# Nanobody design against a Streptomyces SCP2 sterol-binding domain-containing protein

The target was an SCP2 sterol-binding domain-containing protein from Streptomyces.

Target sequence: MTDVDTGYARLATLIRATPDSGLNAALAAGPGGLDTALDTVFAHMASLVDPDRVKGEKGVFQYEITTDEGVKSRWLRVENDTCVAGRGTDDGADITIGIRLADLARLATGQLSGQRAFVTGRMKLKGNAMFGLKLGQWFRRD

Starting nanobody, numbered sequentially along the chain: DVQLQASGGGSVQAGGSLRLSCVASQNDVTFQYMGWYRQVPGSQRERVALINSVRIYYAGSVEGRFTISRDNAKNSIYLQMNNLKPEDSAVYYCRAVNYYDYWGQGTQVTVSS

All structures and effects on binding described here were computed with a model rather than measured.

## The CDR2 and CDR1 contacts

The first candidate put isoleucine in place of Arg55, in the nanobody's CDR2, and predicted affinity fell sharply. The arginine had hydrogen-bonded to the backbone of the target's Leu48 and formed a salt bridge with its Asp142. With isoleucine, the model could not place the nanobody reliably. A short hydrocarbon side chain can make neither interaction, which probably accounted for the loss. The starting design was kept.

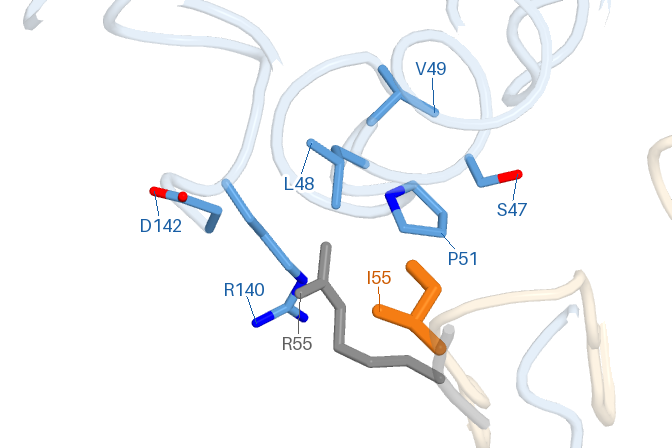
Isoleucine in place of Arg55 near target Leu48 and Asp142, with the old side chain in gray, the new one in orange and the target's residues in blue. Throughout, dashed lines are the polar contacts of just the one model drawn; a bond that most other predictions lack is treated as absent in the text.

Aspartate in place of Tyr33, in CDR1, was expected to help. The tyrosine had packed against the target's Thr82 and Cys83 and hydrogen-bonded to the backbone of Ala46 and Cys83, whereas the aspartate kept only the contact with Thr82. Other nanobody residues took up the slack: Gln32 now bonded to the Cys83 backbone and rested against Ala46, and framework Tyr37 bonded to the target's Asp81. Nanobody Ser53 lost its hydrogen bond to target Ser47, and nanobody Asn72 left target Thr2. Removing the ring may have let the nanobody settle more favorably against this strand, so the benefit need not have come from the new charge. This became the best design so far.

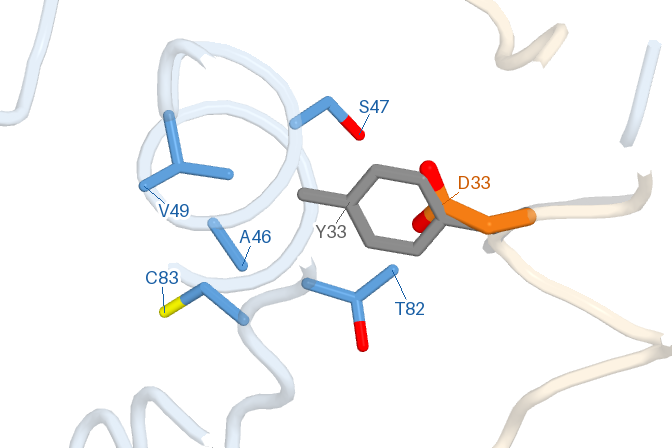
Aspartate in place of Tyr33, with target Ala46, Thr82 and Cys83.

## CDR3 and the target's Asn80 to Val84

With leucine in place of Val97, in CDR3, predicted affinity dropped far below that of the best design so far. The valine had only grazed Thr82 and Val84 on the target's strand. A longer hydrophobic side chain might have filled that space, but no dependable complex emerged, and the old contacts did not explain why. The swap was set aside.

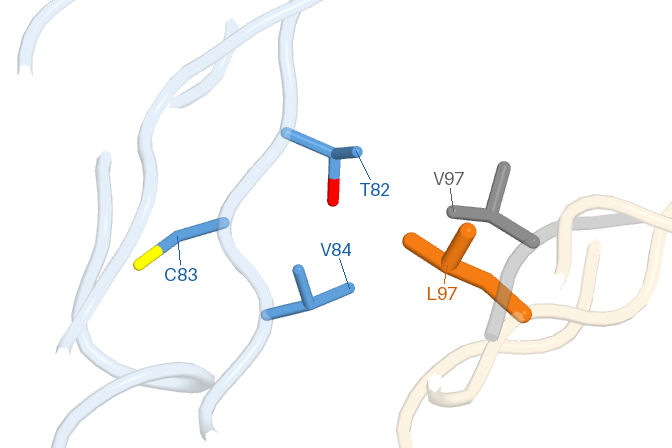
Leucine in place of Val97, beside target Thr82, Cys83 and Val84.

Arginine in place of Asp101, also in CDR3, was expected to hurt badly. The aspartate had made a hydrogen bond to Asn80, in a target loop, and the variant's position on the target was uncertain. Arginine is much longer, carries the opposite charge and donates hydrogen bonds where aspartate accepts them, so it may have been unable to preserve that arrangement. Asp101 stayed.

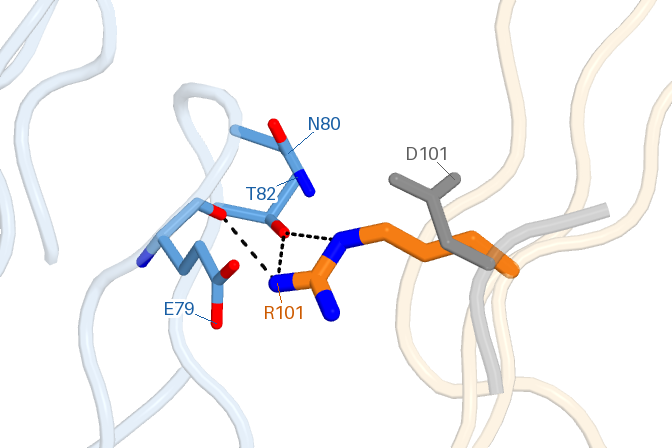
Arginine in place of Asp101, near target Glu79, Asn80 and Thr82.

## Contacts across the three CDRs

The next candidate combined asparagine in place of Thr30, serine in place of Tyr57 and leucine in place of Val97. Predicted affinity rose. In CDR1, where Thr30 had made no lasting contact, Asn30 brushed the target's Met1, Thr2 and Asp3. In CDR2, Ser57 still lay against the target's Pro51 but gave up the tyrosine's contact with Asp50 and its hydrogen bond to the Val49 backbone. In CDR3, Leu97 packed against target Thr82 and Val84, which valine had scarcely reached.

The nanobody's arginines adjusted too. Arg55 picked up the bond to the Val49 backbone and Arg95 gained one to Thr82, while framework Arg47 lost its salt bridge to target Asp81. Nanobody Gln32 moved off Ala46, and Tyr99 lost a backbone hydrogen bond to target Arg77. No single swap could be credited, but leucine at 97 had fared poorly alone, so its effect apparently depended on the accompanying changes. All three swaps were carried forward into the new best design so far.

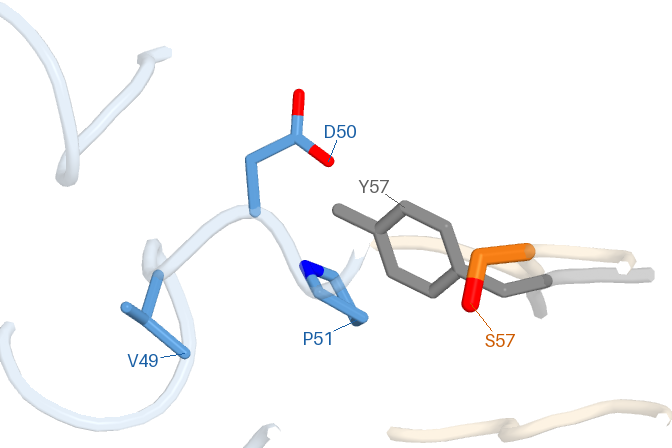
Serine in place of Tyr57, with target Val49, Asp50 and Pro51.

Predicted affinity fell steeply with phenylalanine in place of Asn30. The asparagine had sat lightly against the target's N-terminal residues, and the variant yielded no trustworthy pose. Threonine had been tolerated here without any steady contact, so the loss of those light touches was an unlikely cause. A large aromatic ring may instead have crowded the target's N-terminus or disturbed CDR1. The swap was dropped.

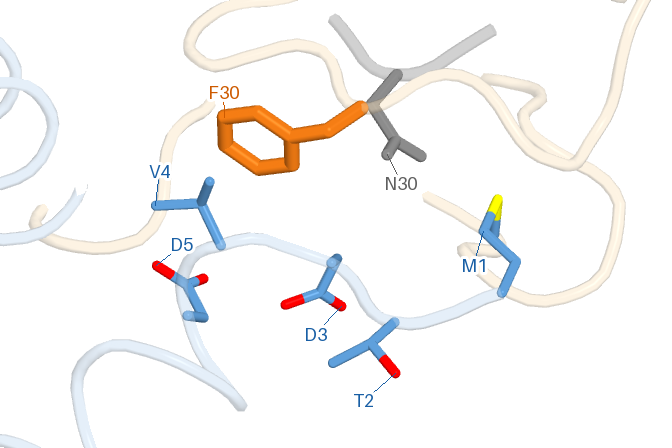
Phenylalanine in place of Asn30, beside target Met1 through Asp5.

Glycine in place of Ser53, together with tyrosine in place of Arg95, was expected to hurt considerably. Ser53 in CDR2 had rested on the target's Asp5, and Arg95 in CDR3 had hydrogen-bonded to the Asn80 backbone and to Thr82. The model found no convincing arrangement for the pair. Glycine removes a side chain and loosens a loop, and a rigid tyrosine cannot reproduce arginine's spread of hydrogen-bond donors. Either could have been responsible, and neither was kept.

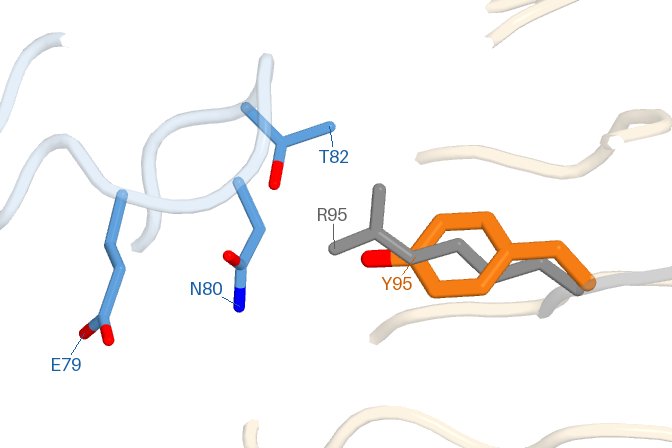
Tyrosine in place of Arg95, laid onto the earlier design's pose near target Glu79, Asn80 and Thr82.

Another candidate carried histidine in place of Tyr58, glutamate in place of Arg95 and histidine in place of Asn98. It showed a large fall in predicted affinity and was not retained. Tyr58 and Asn98 had made only glancing contact, with the target's Asp52 and Val84 respectively, and the new complex was too uncertain to interpret. Glutamate at 95 was the likeliest culprit, since it cannot donate a hydrogen bond to a backbone carbonyl and would bring negative charge toward the target's Glu79 and Asp81. The histidines may also have contributed.

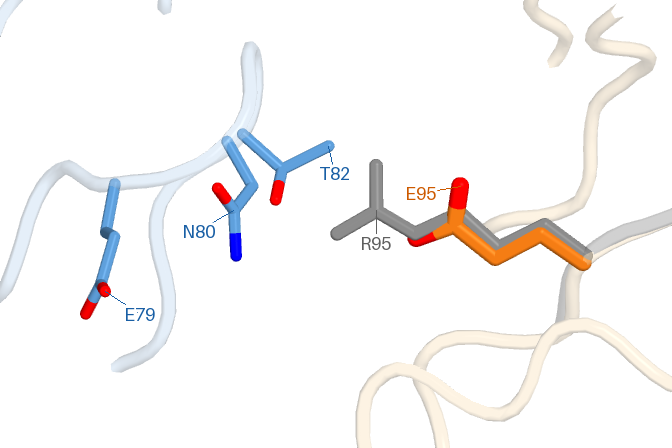
Glutamate in place of Arg95, overlaid on the earlier design's pose with target Glu79, Asn80 and Thr82.

## CDR2 along the target's Ser47 to Pro51

Arginine in place of Leu50 and glutamate in place of Asn52, both in CDR2, lowered predicted affinity greatly. Leu50 had packed on the ring of the target's Pro51, while Asn52 had lain against target Ser47 and hydrogen-bonded to its backbone. No reliable pose remained. The swaps put longer, charged side chains where a nonpolar contact and a neutral amide had been, and burying such charges is usually costly. Both original residues stayed.

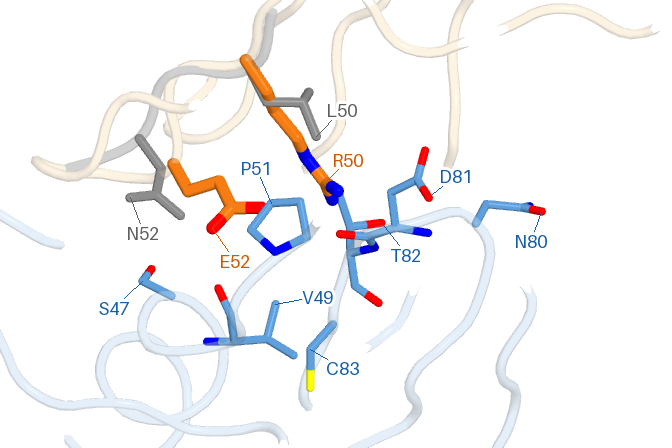
Arginine in place of Leu50 and glutamate in place of Asn52, laid onto the earlier design's pose near target Ser47, Pro51 and Asp81.

A candidate with histidine in place of Asn52, lysine in place of Arg95 and glycine in place of Asn98 was expected to hurt binding severely, and was discarded. Its placement was unresolved, leaving only the old contacts as a guide. Histidine may have been too bulky to repeat the asparagine's bond to the target's Ser47 backbone. Lysine kept the positive charge at 95 but lacked the broad, flat tip that had reached both Asn80 and Thr82 on the target. Glycine may have made CDR3 more flexible. These effects could not be separated.

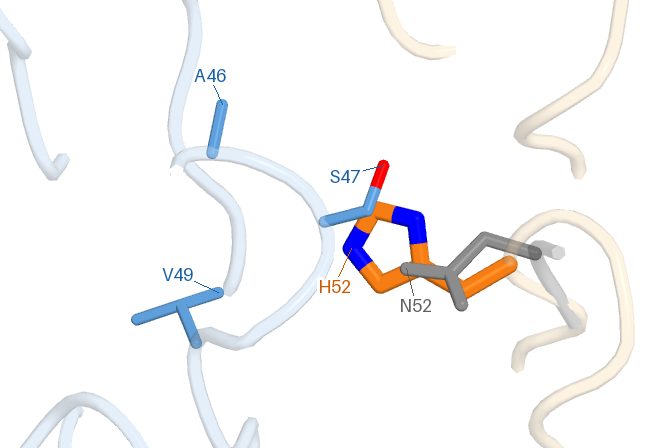
Histidine in place of Asn52, superimposed on the earlier design's pose beside target Ala46, Ser47 and Val49.

Predicted affinity also fell a long way with histidine in place of Val54, methionine in place of Leu97 and tyrosine in place of Asn98. Val54 had sat against the target's helical Ser47 and Leu48, Leu97 against Thr82 and Val84, and Asn98 just within reach of Val84. The model gave no credible complex. Replacing branched hydrophobic side chains with a polar ring and a flexible chain could have spoiled the packing on both patches, though the added bulk at 98 was another possibility. None of the swaps was kept.

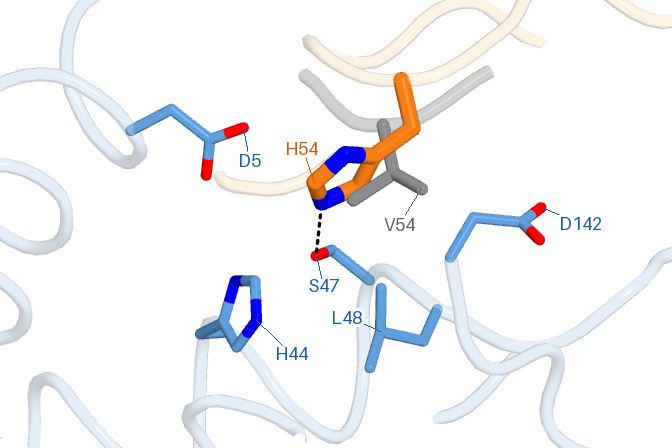
Histidine in place of Val54, with target His44, Ser47 and Leu48.

Tyrosine in place of Ser57, paired with leucine in place of Asn98, was expected to hurt a great deal. The serine had contacted the target's Pro51 and the asparagine had skimmed Val84, but the variant could not be positioned with confidence. Tyrosine had been accommodated at 57 in earlier designs, so it was not inherently incompatible with the site. It may have suited the Leu97 background poorly, or leucine at 98 may have upset CDR3. The best design so far was unchanged.

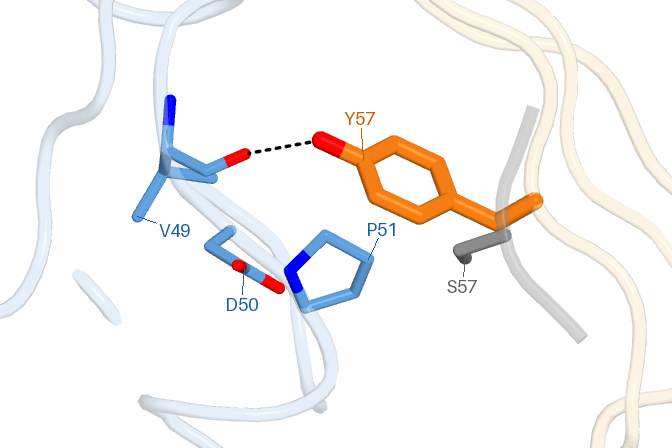
Tyrosine in place of Ser57, next to target Val49, Asp50 and Pro51.

Methionine in place of Leu50 with histidine in place of Ser57 brought a steep decline in predicted affinity. Both old side chains had packed against the target's Pro51, and after the swaps the binding pose was unclear. Changing them together may have disturbed the fit around the proline, although the contacts did not show which mattered. Leu50 and Ser57 were retained.

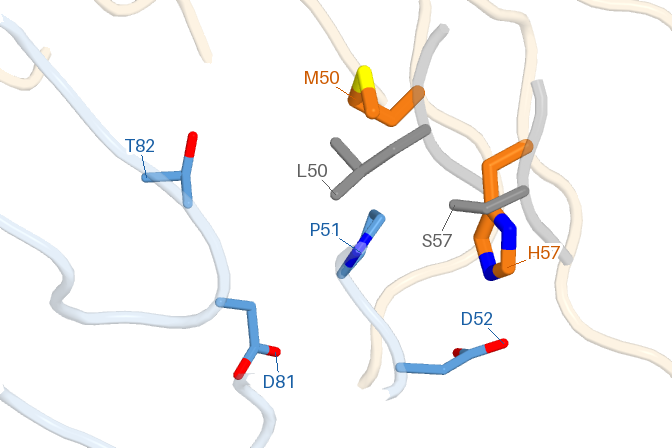
Histidine in place of Ser57 and methionine in place of Leu50, around target Pro51, Asp52 and Asp81.

Lysine in place of Arg55, as a lone swap, was expected to hurt markedly. In the best design so far, the arginine hydrogen-bonded to the backbone of the target's Leu48, Val49 and Arg140, and with lysine no well-defined complex formed in the model. Because the charge was conserved, the result suggested that this site needed the reach and geometry of arginine's guanidinium group, which can serve several carbonyls at once. The swap was not adopted.

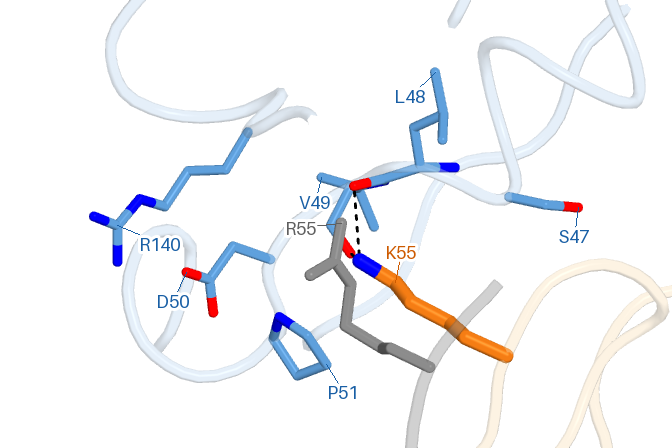
Lysine in place of Arg55, with target Leu48, Val49 and Arg140.

When serine went in place of Arg55, predicted affinity again fell sharply. The bonds to the target's Leu48, Val49 and Arg140 backbone were at stake once more, and no dependable pose was obtained. Serine can donate a hydrogen bond but was probably far too short to bridge these segments. Like isoleucine and lysine, it pointed to a specific need for arginine, which stayed.

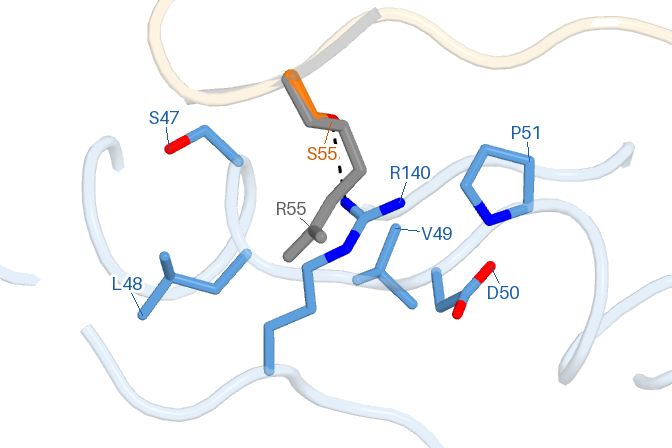
Serine in place of Arg55, near target Leu48, Val49 and Arg140.

## The rim near the target's Trp75 and N-terminus

Aspartate in place of Ser57 and glutamate in place of Tyr99 were together expected to hurt substantially. Ser57 had lain on the target's Pro51, and Tyr99 in CDR3 had lightly touched its Trp75. The model could not settle on a placement. Aspartate at 57 may have been repelled by the target's Asp50 and Asp52, which flank the proline, and glutamate is a poor substitute for an aromatic ring beside tryptophan. Neither swap was carried forward.

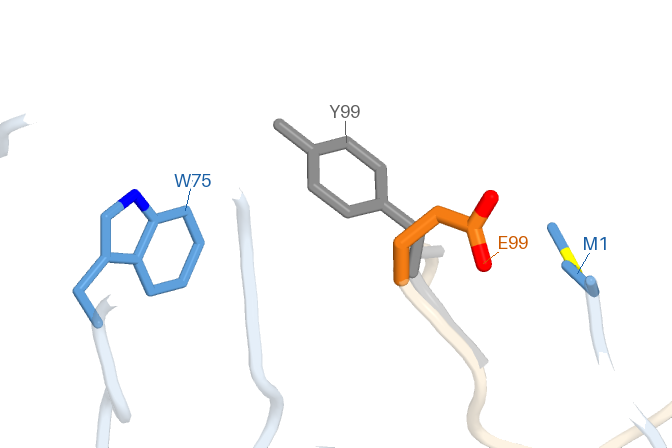
Glutamate in place of Tyr99, laid onto the earlier design's pose with target Met1 and Trp75.

With threonine in place of Asn30 and aspartate in place of Tyr100, predicted affinity rose. Restoring the starting threonine removed the faint contacts with the target's Met1, Thr2 and Asp3. Position 100, in CDR3, made no steady contact as either tyrosine or aspartate, and nanobody Ser53 no longer rested on target Asp5. The contacts did not explain the gain. An indirect effect on loop shape was possible, but could not be assigned to either swap. Both were kept.

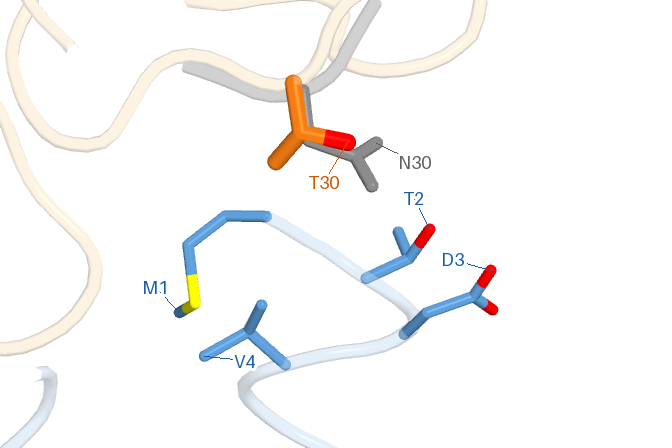
Threonine in place of Asn30, beside target Met1, Thr2, Asp3 and Val4.

## The whole interface

That candidate was the best overall. It differed from the start by aspartate in place of Tyr33, serine in place of Tyr57, leucine in place of Val97 and aspartate in place of Tyr100. Its predicted affinity was far higher than that of the starting nanobody, and its interface was modelled with confidence.

Final nanobody: DVQLQASGGGSVQAGGSLRLSCVASQNDVTFQDMGWYRQVPGSQRERVALINSVRISYAGSVEGRFTISRDNAKNSIYLQMNNLKPEDSAVYYCRALNYDDYWGQGTQVTVSS

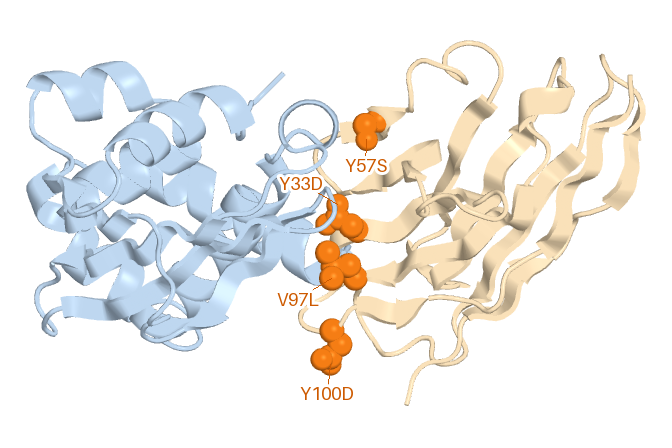
The whole final complex, with the target in pale blue, the nanobody in pale orange and the side chains that differ from the start as orange spheres.

The predictions favored a binder that held two neighboring stretches of the target. Along the target's Ser47 to Asp52, the clearest requirement was arginine at nanobody position 55, bonding to the backbone of Leu48, Val49 and Arg140. Beside it, the favored design used a small amide at 52 and a compact hydrophobic residue at 54 against Ser47 and Leu48, leucine at 50 and serine at 57 on Pro51, and framework Arg47 paired with the target's Asp52.

Along the target's Asn80 to Val84, the predictions favored hydrogen bonds from nanobody Gln32, Tyr37 and Arg95, with aspartate rather than tyrosine at 33. Leucine at 97 covered Thr82 and Val84, though it was favored only in combination with other swaps. At the rim, nanobody Tyr99 lay against the target's Trp75.

The predictions argued against replacing Arg55, even with lysine, and against arginine at 101 or a bulky aromatic at 30. Every candidate that changed Leu50, Asn52, Arg95 or Asn98 also fared much worse, but always with other swaps present, so the case for keeping each of those was less certain.